Student: The target is an L,D-TPase catalytic domain-containing protein from Eubacteriales, possibly just one domain of it: MNLYPYENYFFLRSPNVTYSITINRAARRLTLYKNGKVYKTYPVAVGKSGTPTPAGTFRIINKQINPGGPYGARWMGLSAKGIGIHGTNNPHSIGSYVSNGCIRMYNKDVIELFNIVPVGTVVRII

The starting nanobody, numbered sequentially along its chain, is: EVQLVESGGGLVQAGGSLRLSCAASGSILSIDESRWYRQAPGKQRELVASIYGGGSTEYVDSVKGRFTISRDNAENTLYLQMNSLKPEDTAVYYCWDVITGYQFQFYWGQGTQVTVSS

Predicted complex (target, then binder):
Amino acid sequence: MNLYPYENYFFLRSPNVTYSITINRAARRLTLYKNGKVYKTYPVAVGKSGTPTPAGTFRIINKQINPGGPYGARWMGLSAKGIGIHGTNNPHSIGSYVSNGCIRMYNKDVIELFNIVPVGTVVRII
Amino acid sequence: EVQLVESGGGLVQAGGSLRLSCAASGSILSIDESRWYRQAPGKQRELVASIYGGGSTEYVDSVKGRFTISRDNAENTLYLQMNSLKPEDTAVYYCWDVITGYQFQFYWGQGTQVTVSS
């Protein structure tokens, strides 16, 4: 039965690599972990005091290439209503408390992150 | 599935007017933000005007006082009234919508050509 071996092969295509993300709002940094170890760190913009980025543990629940406008090159929506990790058309804002709650990245950085992490990736915001 | 279709573009002489429309089709729960963009040959796509869910509007300085963005929520149609057109307004005009549910979804129209002759 070719379908049965294909199903088993499918489960083996993603073994042993788990990604997670921690966003530190005070530091304006996003850290990507690969199998529990720091893999990459990126500067980010986060929410301003009137519209703070929410703290908690979330997951990436949708992804879209070229959302456009102020959202830049990539969108990764979190399991927090209306909150996502995305690019920007204003790179001068990176490193600041300027958004309405979303996490902004340089377009080159969010493209790299988007290509690494799948839907379901855990995102902890502290 | 949501689709955005622009219409109303064309050739017009300087000083003239055009009204662009962008009709949204499909199952639409809520439109959070709508914008018009334009792209002239050899240039990057630039923002023209924005309208938000509460009805507030923003414009790029070069079109302020000449262009008016509006939306008919009953028809799910975005408009751009363009008055006192100048040759530098020549571009492909694109509508852009953010449609809300639990998470944002982003849609672009295919574009409509506006050509302003001197």

Tutor: All structures and binding effects here are model predictions, not experimental findings.

Student: What does the swap Q105N do in the nanobody's CDR3?

Tutor: Computed binding goes down sharply. Q105 only grazes the target's Q64, and with the shorter amide the nanobody has no reliable placement. So small a contact doesn't explain the loss. The starting sequence remains the working design.

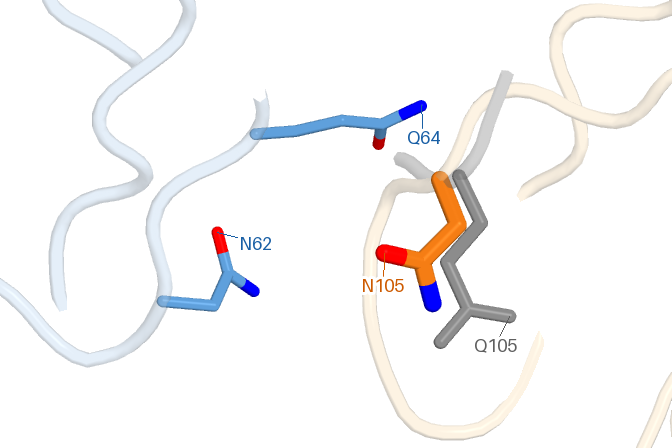
Q105N near target N62 and Q64, with the old side chain gray, the new one orange and target residues blue. These views use one predicted model apiece and draw its polar contacts as dashes; the discussion ignores those that don't recur across predictions.

Student: And F106W, next door?

Tutor: Predicted affinity is far lower. F106 rests against the target's Q64, P67, Y71 and W75, and its backbone hydrogen-bonds to Q64. With tryptophan the binding position becomes uncertain, perhaps because the larger ring doesn't fit that surface. F106 stays.

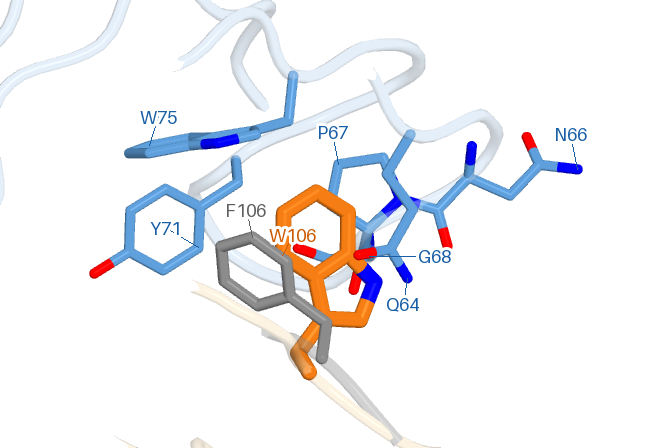
F106W with target Q64, P67, Y71 and W75.

Student: What about T100L, also in CDR3?

Tutor: It is far inferior by the score, so we drop it. T100 makes no lasting contact with the target, and the leucine variant can't be placed dependably. Trading a small polar residue for a greasy one might disturb the loop, but the contacts offer no explanation.

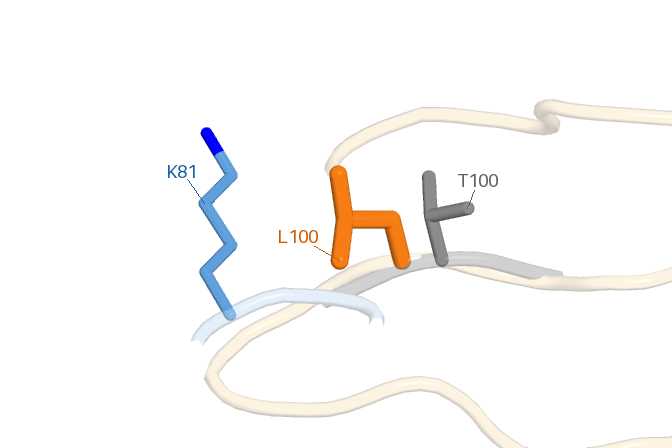
T100L near target K81.

Student: Suppose R35W in CDR1 comes with G101W and F104E in CDR3.

Tutor: Together they are predicted to weaken binding greatly, and none is kept. R35 lies against the target's P70, G101 brushes K81, and F104 meets Y71, W75 and G82. No trustworthy complex emerges afterward. Added bulk or a charge beside aromatic rings could be responsible, but this step can't separate them.

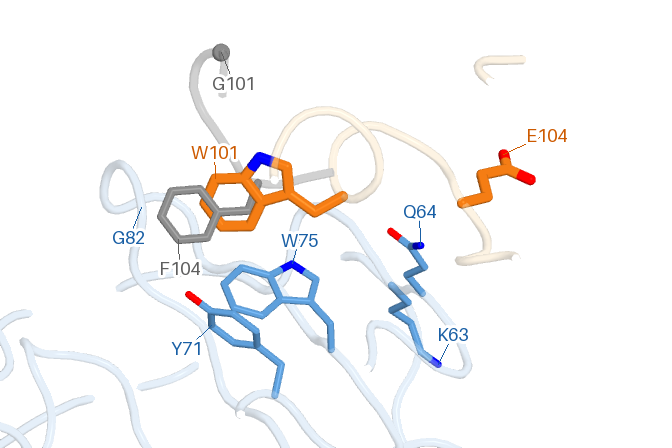
G101W and F104E with target Q64, Y71, W75 and G82.

Student: How does V98A in CDR3 fare?

Tutor: Computed binding goes down, though less steeply than in the earlier steps. Valine lightly touches the target's Y71, while alanine leaves the pose in doubt. The branched side chain may help support the loop, so we retain it.

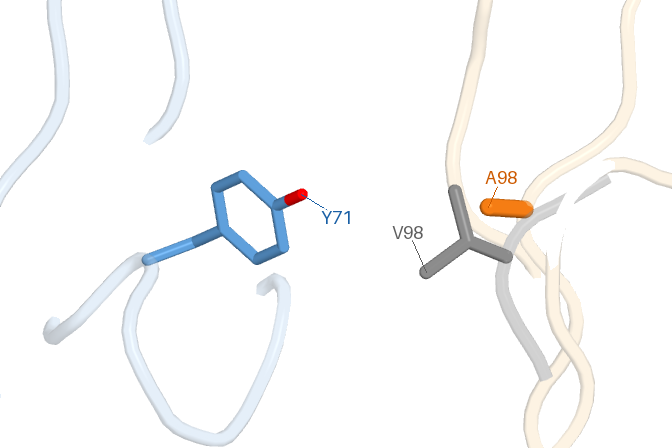
V98A beside target Y71.

Student: What if D32S and R35S in CDR1 are combined with Q105N?

Tutor: Predicted affinity is higher, and this becomes the working design. Position 32 has no persistent target contact either way. S35 gives up arginine's contact with the target's P70, and N105 grazes N62 as well as Q64. These small shifts don't explain the gain, and no single swap can take the credit. Q105N fares badly alone, so its effect seems to depend on the surrounding sequence.

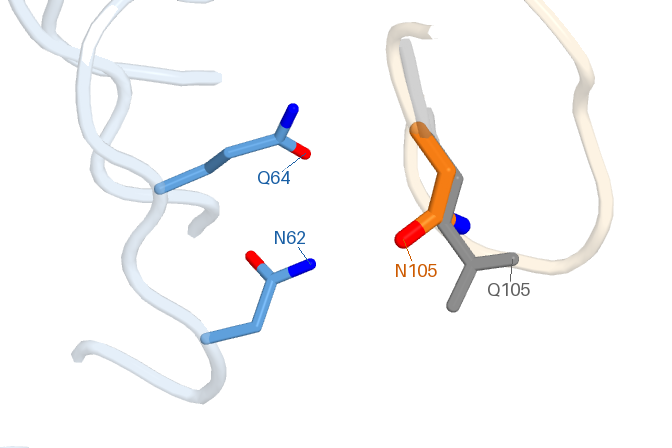
Q105N with target N62 and Q64.

Student: From there, what happens with W96M, G101E and Y102L in CDR3?

Tutor: The combination is far inferior by the score and is set aside. In the working design, W96 lies along the target's loop at G68, G69, P70 and Y71 and hydrogen-bonds to the P67 backbone. G101 skims K81. Y102 sits against I61, S79, A80 and K81, with hydrogen bonds to the backbone of S79, K81 and G82. The variant has no clear placement. Losing both rings is a plausible cause, though G101E could contribute.

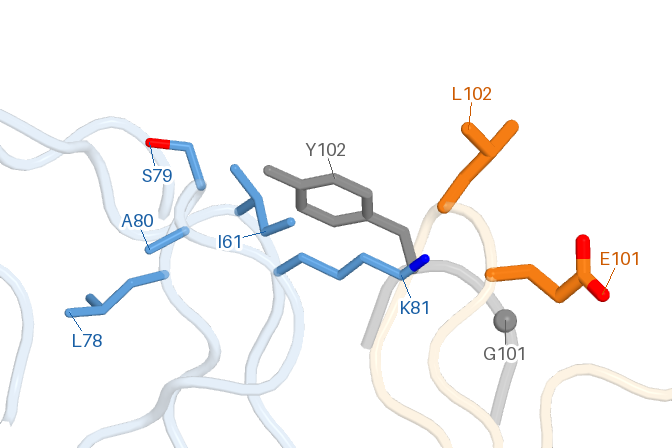
Y102L and G101E near target I61, S79, A80 and K81.

Student: What does F106Q give?

Tutor: Computed binding goes down a long way, and the complex is no longer well defined. Glutamine retains the backbone group that bonds to the target's Q64, but a flexible polar side chain probably can't replace a flat ring against P67, Y71 and W75. We keep phenylalanine.

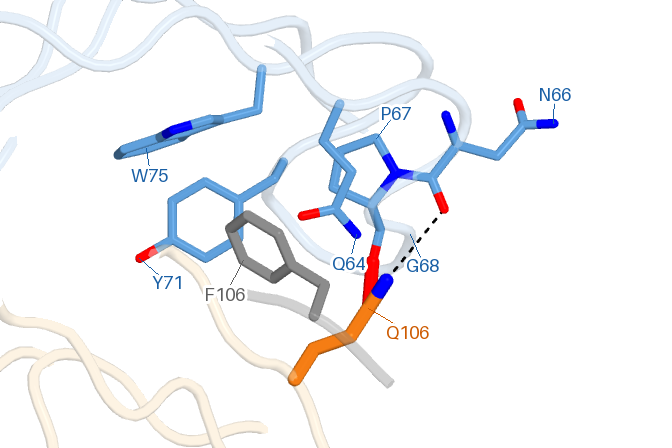
F106Q among target Q64, P67, Y71 and W75.

Student: And Y102R by itself?

Tutor: That swap is predicted to weaken binding severely, so tyrosine stays. Arginine holds none of its contacts with the target's I61 or the S79 to G82 loop. The neighboring nanobody residue Q103 also loses its contacts with I61 and G77 and its hydrogen bond to the L78 backbone. Tyrosine seems to seat this stretch of CDR3, and a positive charge near the target's K81 may be unwelcome too.

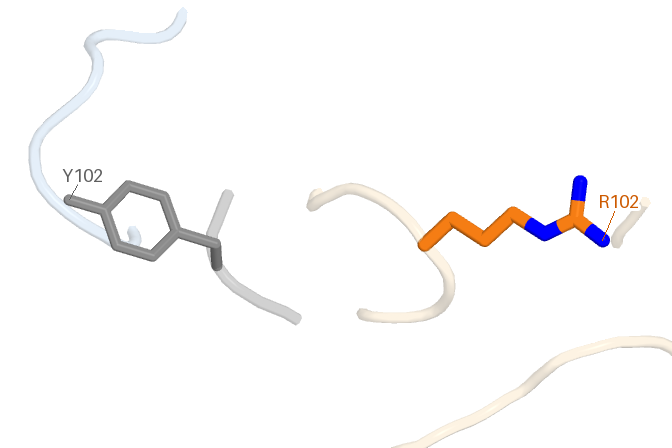
Y102R, with no target residue drawn.

Student: How about W96H, Y102D and N105T together?

Tutor: Predicted affinity is much lower, with no dependable pose, and we discard all three. Histidine offers less surface than tryptophan to the target's G68 to Y71 loop, and aspartate removes the ring lying against I61 and K81. N105 only brushes N62 and Q64. The aromatic losses look the likelier causes, but the swaps aren't isolated here.

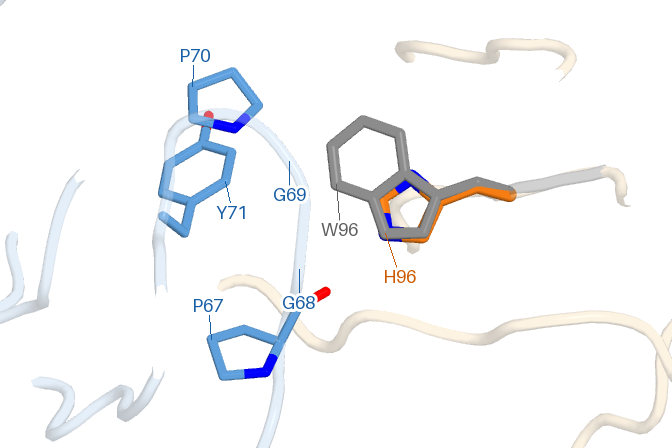
W96H beside target P67, G68, G69, P70 and Y71.

Student: What does Q103V change?

Tutor: It is inferior by the score, so Q103 remains. Glutamine fits against the target's I61, G77 and G82 and hydrogen-bonds to the backbone of L78, A80 and I83. Valine touches only I61 and N62, and the nanobody's Y102 loses its contact with A80. The site appears to need a long polar side chain that can reach those backbone groups.

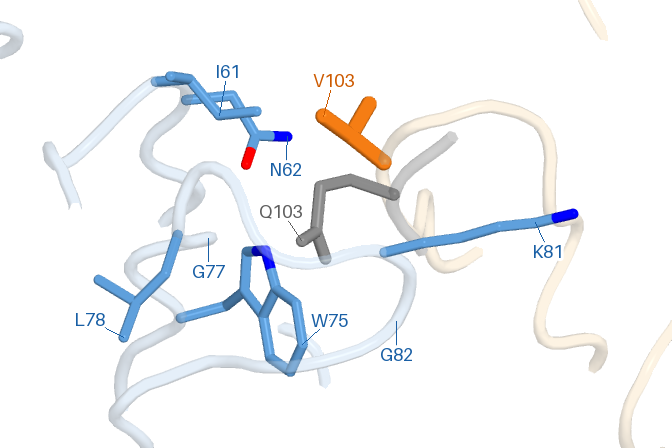
Q103V with target I61, N62, G77, L78 and G82.

Student: And F106L?

Tutor: Computed binding goes down heavily, and the pose turns uncertain. Leucine is hydrophobic, but it lacks the flat face that phenylalanine presents to the target's P67, Y71 and W75. Taken with the tryptophan and glutamine results, this suggests that both shape and size matter. The working design is unchanged.

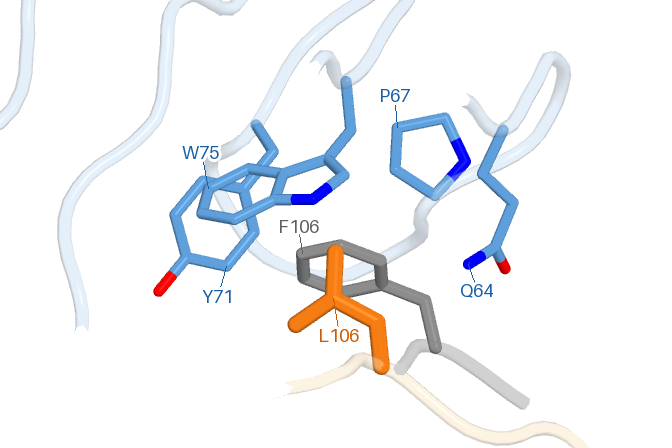
F106L with target Q64, P67, Y71 and W75.

Student: What comes of L29S in CDR1?

Tutor: It is predicted to strengthen binding, and it joins the working design. Neither leucine nor serine makes sustained contact with the target, so the contacts don't account for this. A small polar residue might suit CDR1's own conformation better.

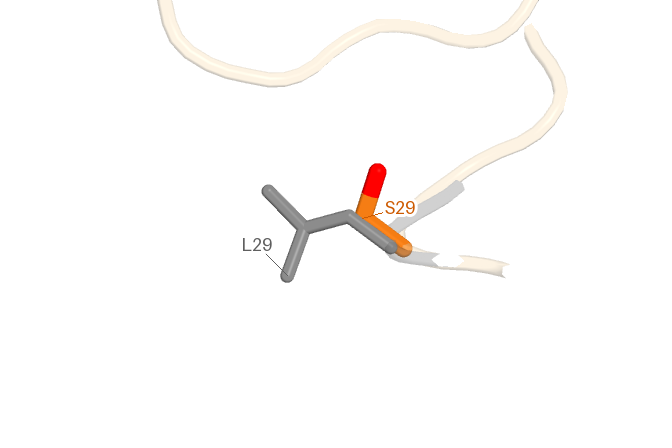
L29S, with no target residue close enough to draw.

Student: What about W96T on that design?

Tutor: Predicted affinity is far lower, and the nanobody can't be positioned with confidence. Tryptophan covers the target's G68 to Y71 loop, where glycines leave the backbone accessible to a broad ring, and it hydrogen-bonds to the P67 backbone. Threonine is probably too short for either role. W96 stays.

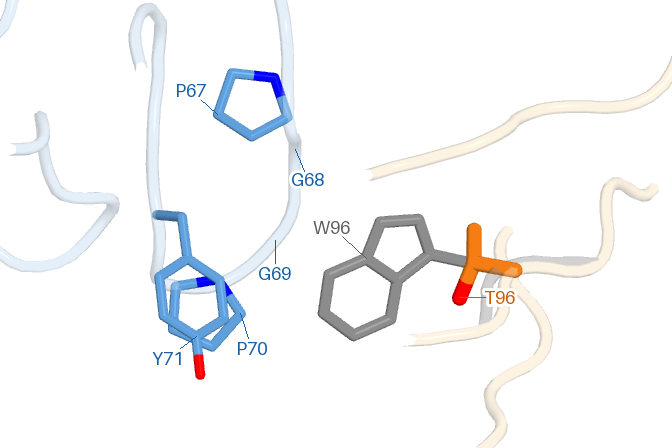
W96T against target P67, G68, G69, P70 and Y71.

Student: Suppose CDR3 takes F104E, F106L and Y107I at once.

Tutor: That set is far inferior by the score and yields no settled complex, so it is dropped. Both phenylalanines contact the target's Y71 and W75, whereas Y107 has no regular target contact. F106L alone is already very costly in an earlier step, so we learn little about the other two.

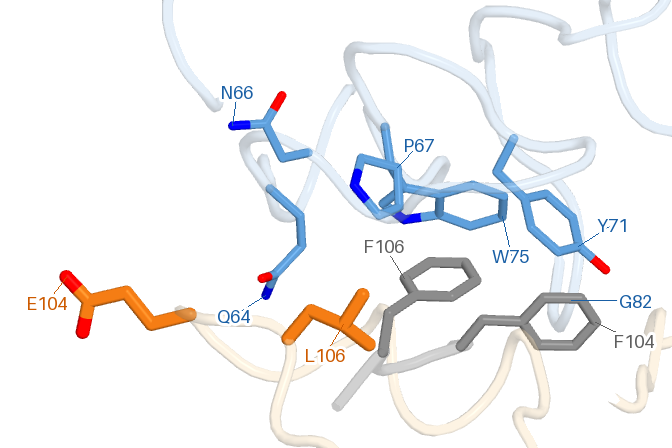
F106L and F104E near target Q64, P67, Y71, W75 and G82.

Student: And F106L alone, now that S29 is present?

Tutor: Again it is predicted to weaken binding greatly. Phenylalanine's fit against the target's Q64, P67, Y71 and W75 gives way to an unreliable pose. S29 doesn't appear to compensate for the missing ring, and F106 remains.

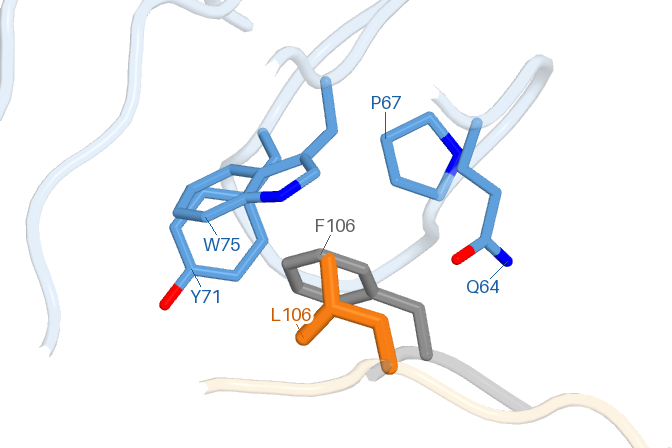
F106L beside target Q64, P67, Y71 and W75.

Student: What does F104P do?

Tutor: Computed binding goes up, and the swap is kept. Phenylalanine contacts the target's Y71, W75 and G82, while proline touches only W75. The nanobody's Q103 also loses its contact with G82. Since the contacts shrink, they don't explain the gain. Proline restricts the backbone and may hold CDR3 in a useful shape while still offering W75 a nonpolar ring.

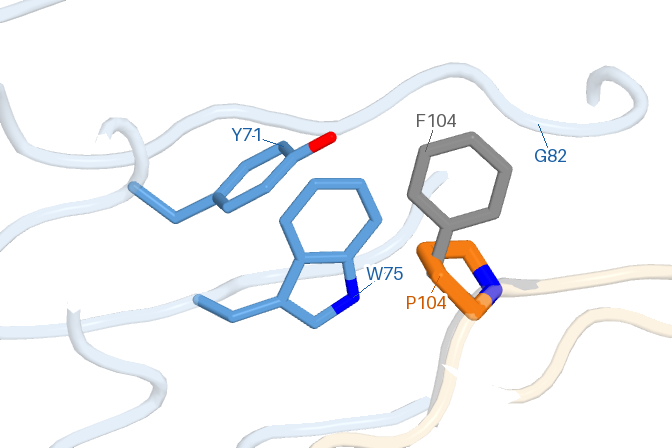
F104P with target Y71, W75 and G82.

Student: Which design is best overall?

Tutor: This one, carrying L29S, D32S, R35S, F104P and Q105N. Its predicted affinity is far higher than the starting nanobody's, although confidence in the modelled interface is only moderate.

Its sequence is: EVQLVESGGGLVQAGGSLRLSCAASGSISSISESSWYRQAPGKQRELVASIYGGGSTEYVDSVKGRFTISRDNAENTLYLQMNSLKPEDTAVYYCWDVITGYQPNFYWGQGTQVTVSS

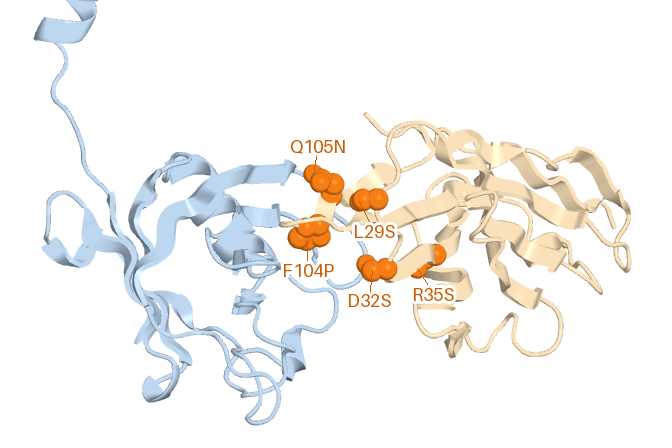
The final complex, with the target pale blue, the nanobody pale orange and the side chains that differ from the start as orange spheres.

Student: So what does this target want from a binder?

Tutor: The predictions favor an interface carried by CDR3. They favor a broad tryptophan at nanobody position 96, covering the target's P67 to Y71 loop, and phenylalanine at 106, against Q64, P67, Y71 and W75. On the other side, they favor tyrosine at 102, along I61 and the S79 to G82 loop, and glutamine at 103, hydrogen-bonding to the backbone of L78, A80 and I83. Proline is preferred to phenylalanine at 104, beside W75. The nanobody's framework W108 also meets the target's G68 and bonds to the N66 backbone, though no swap tests it.

Away from those contacts, the predictions favor serine at 29, and serines at 32 and 35 together with N105. They argue against shrinking W96, putting arginine at 102 or valine at 103, and making F106 larger, polar or aliphatic. V98A and T100L are also best avoided, since even CDR3 residues with little or no target contact can matter to predicted binding.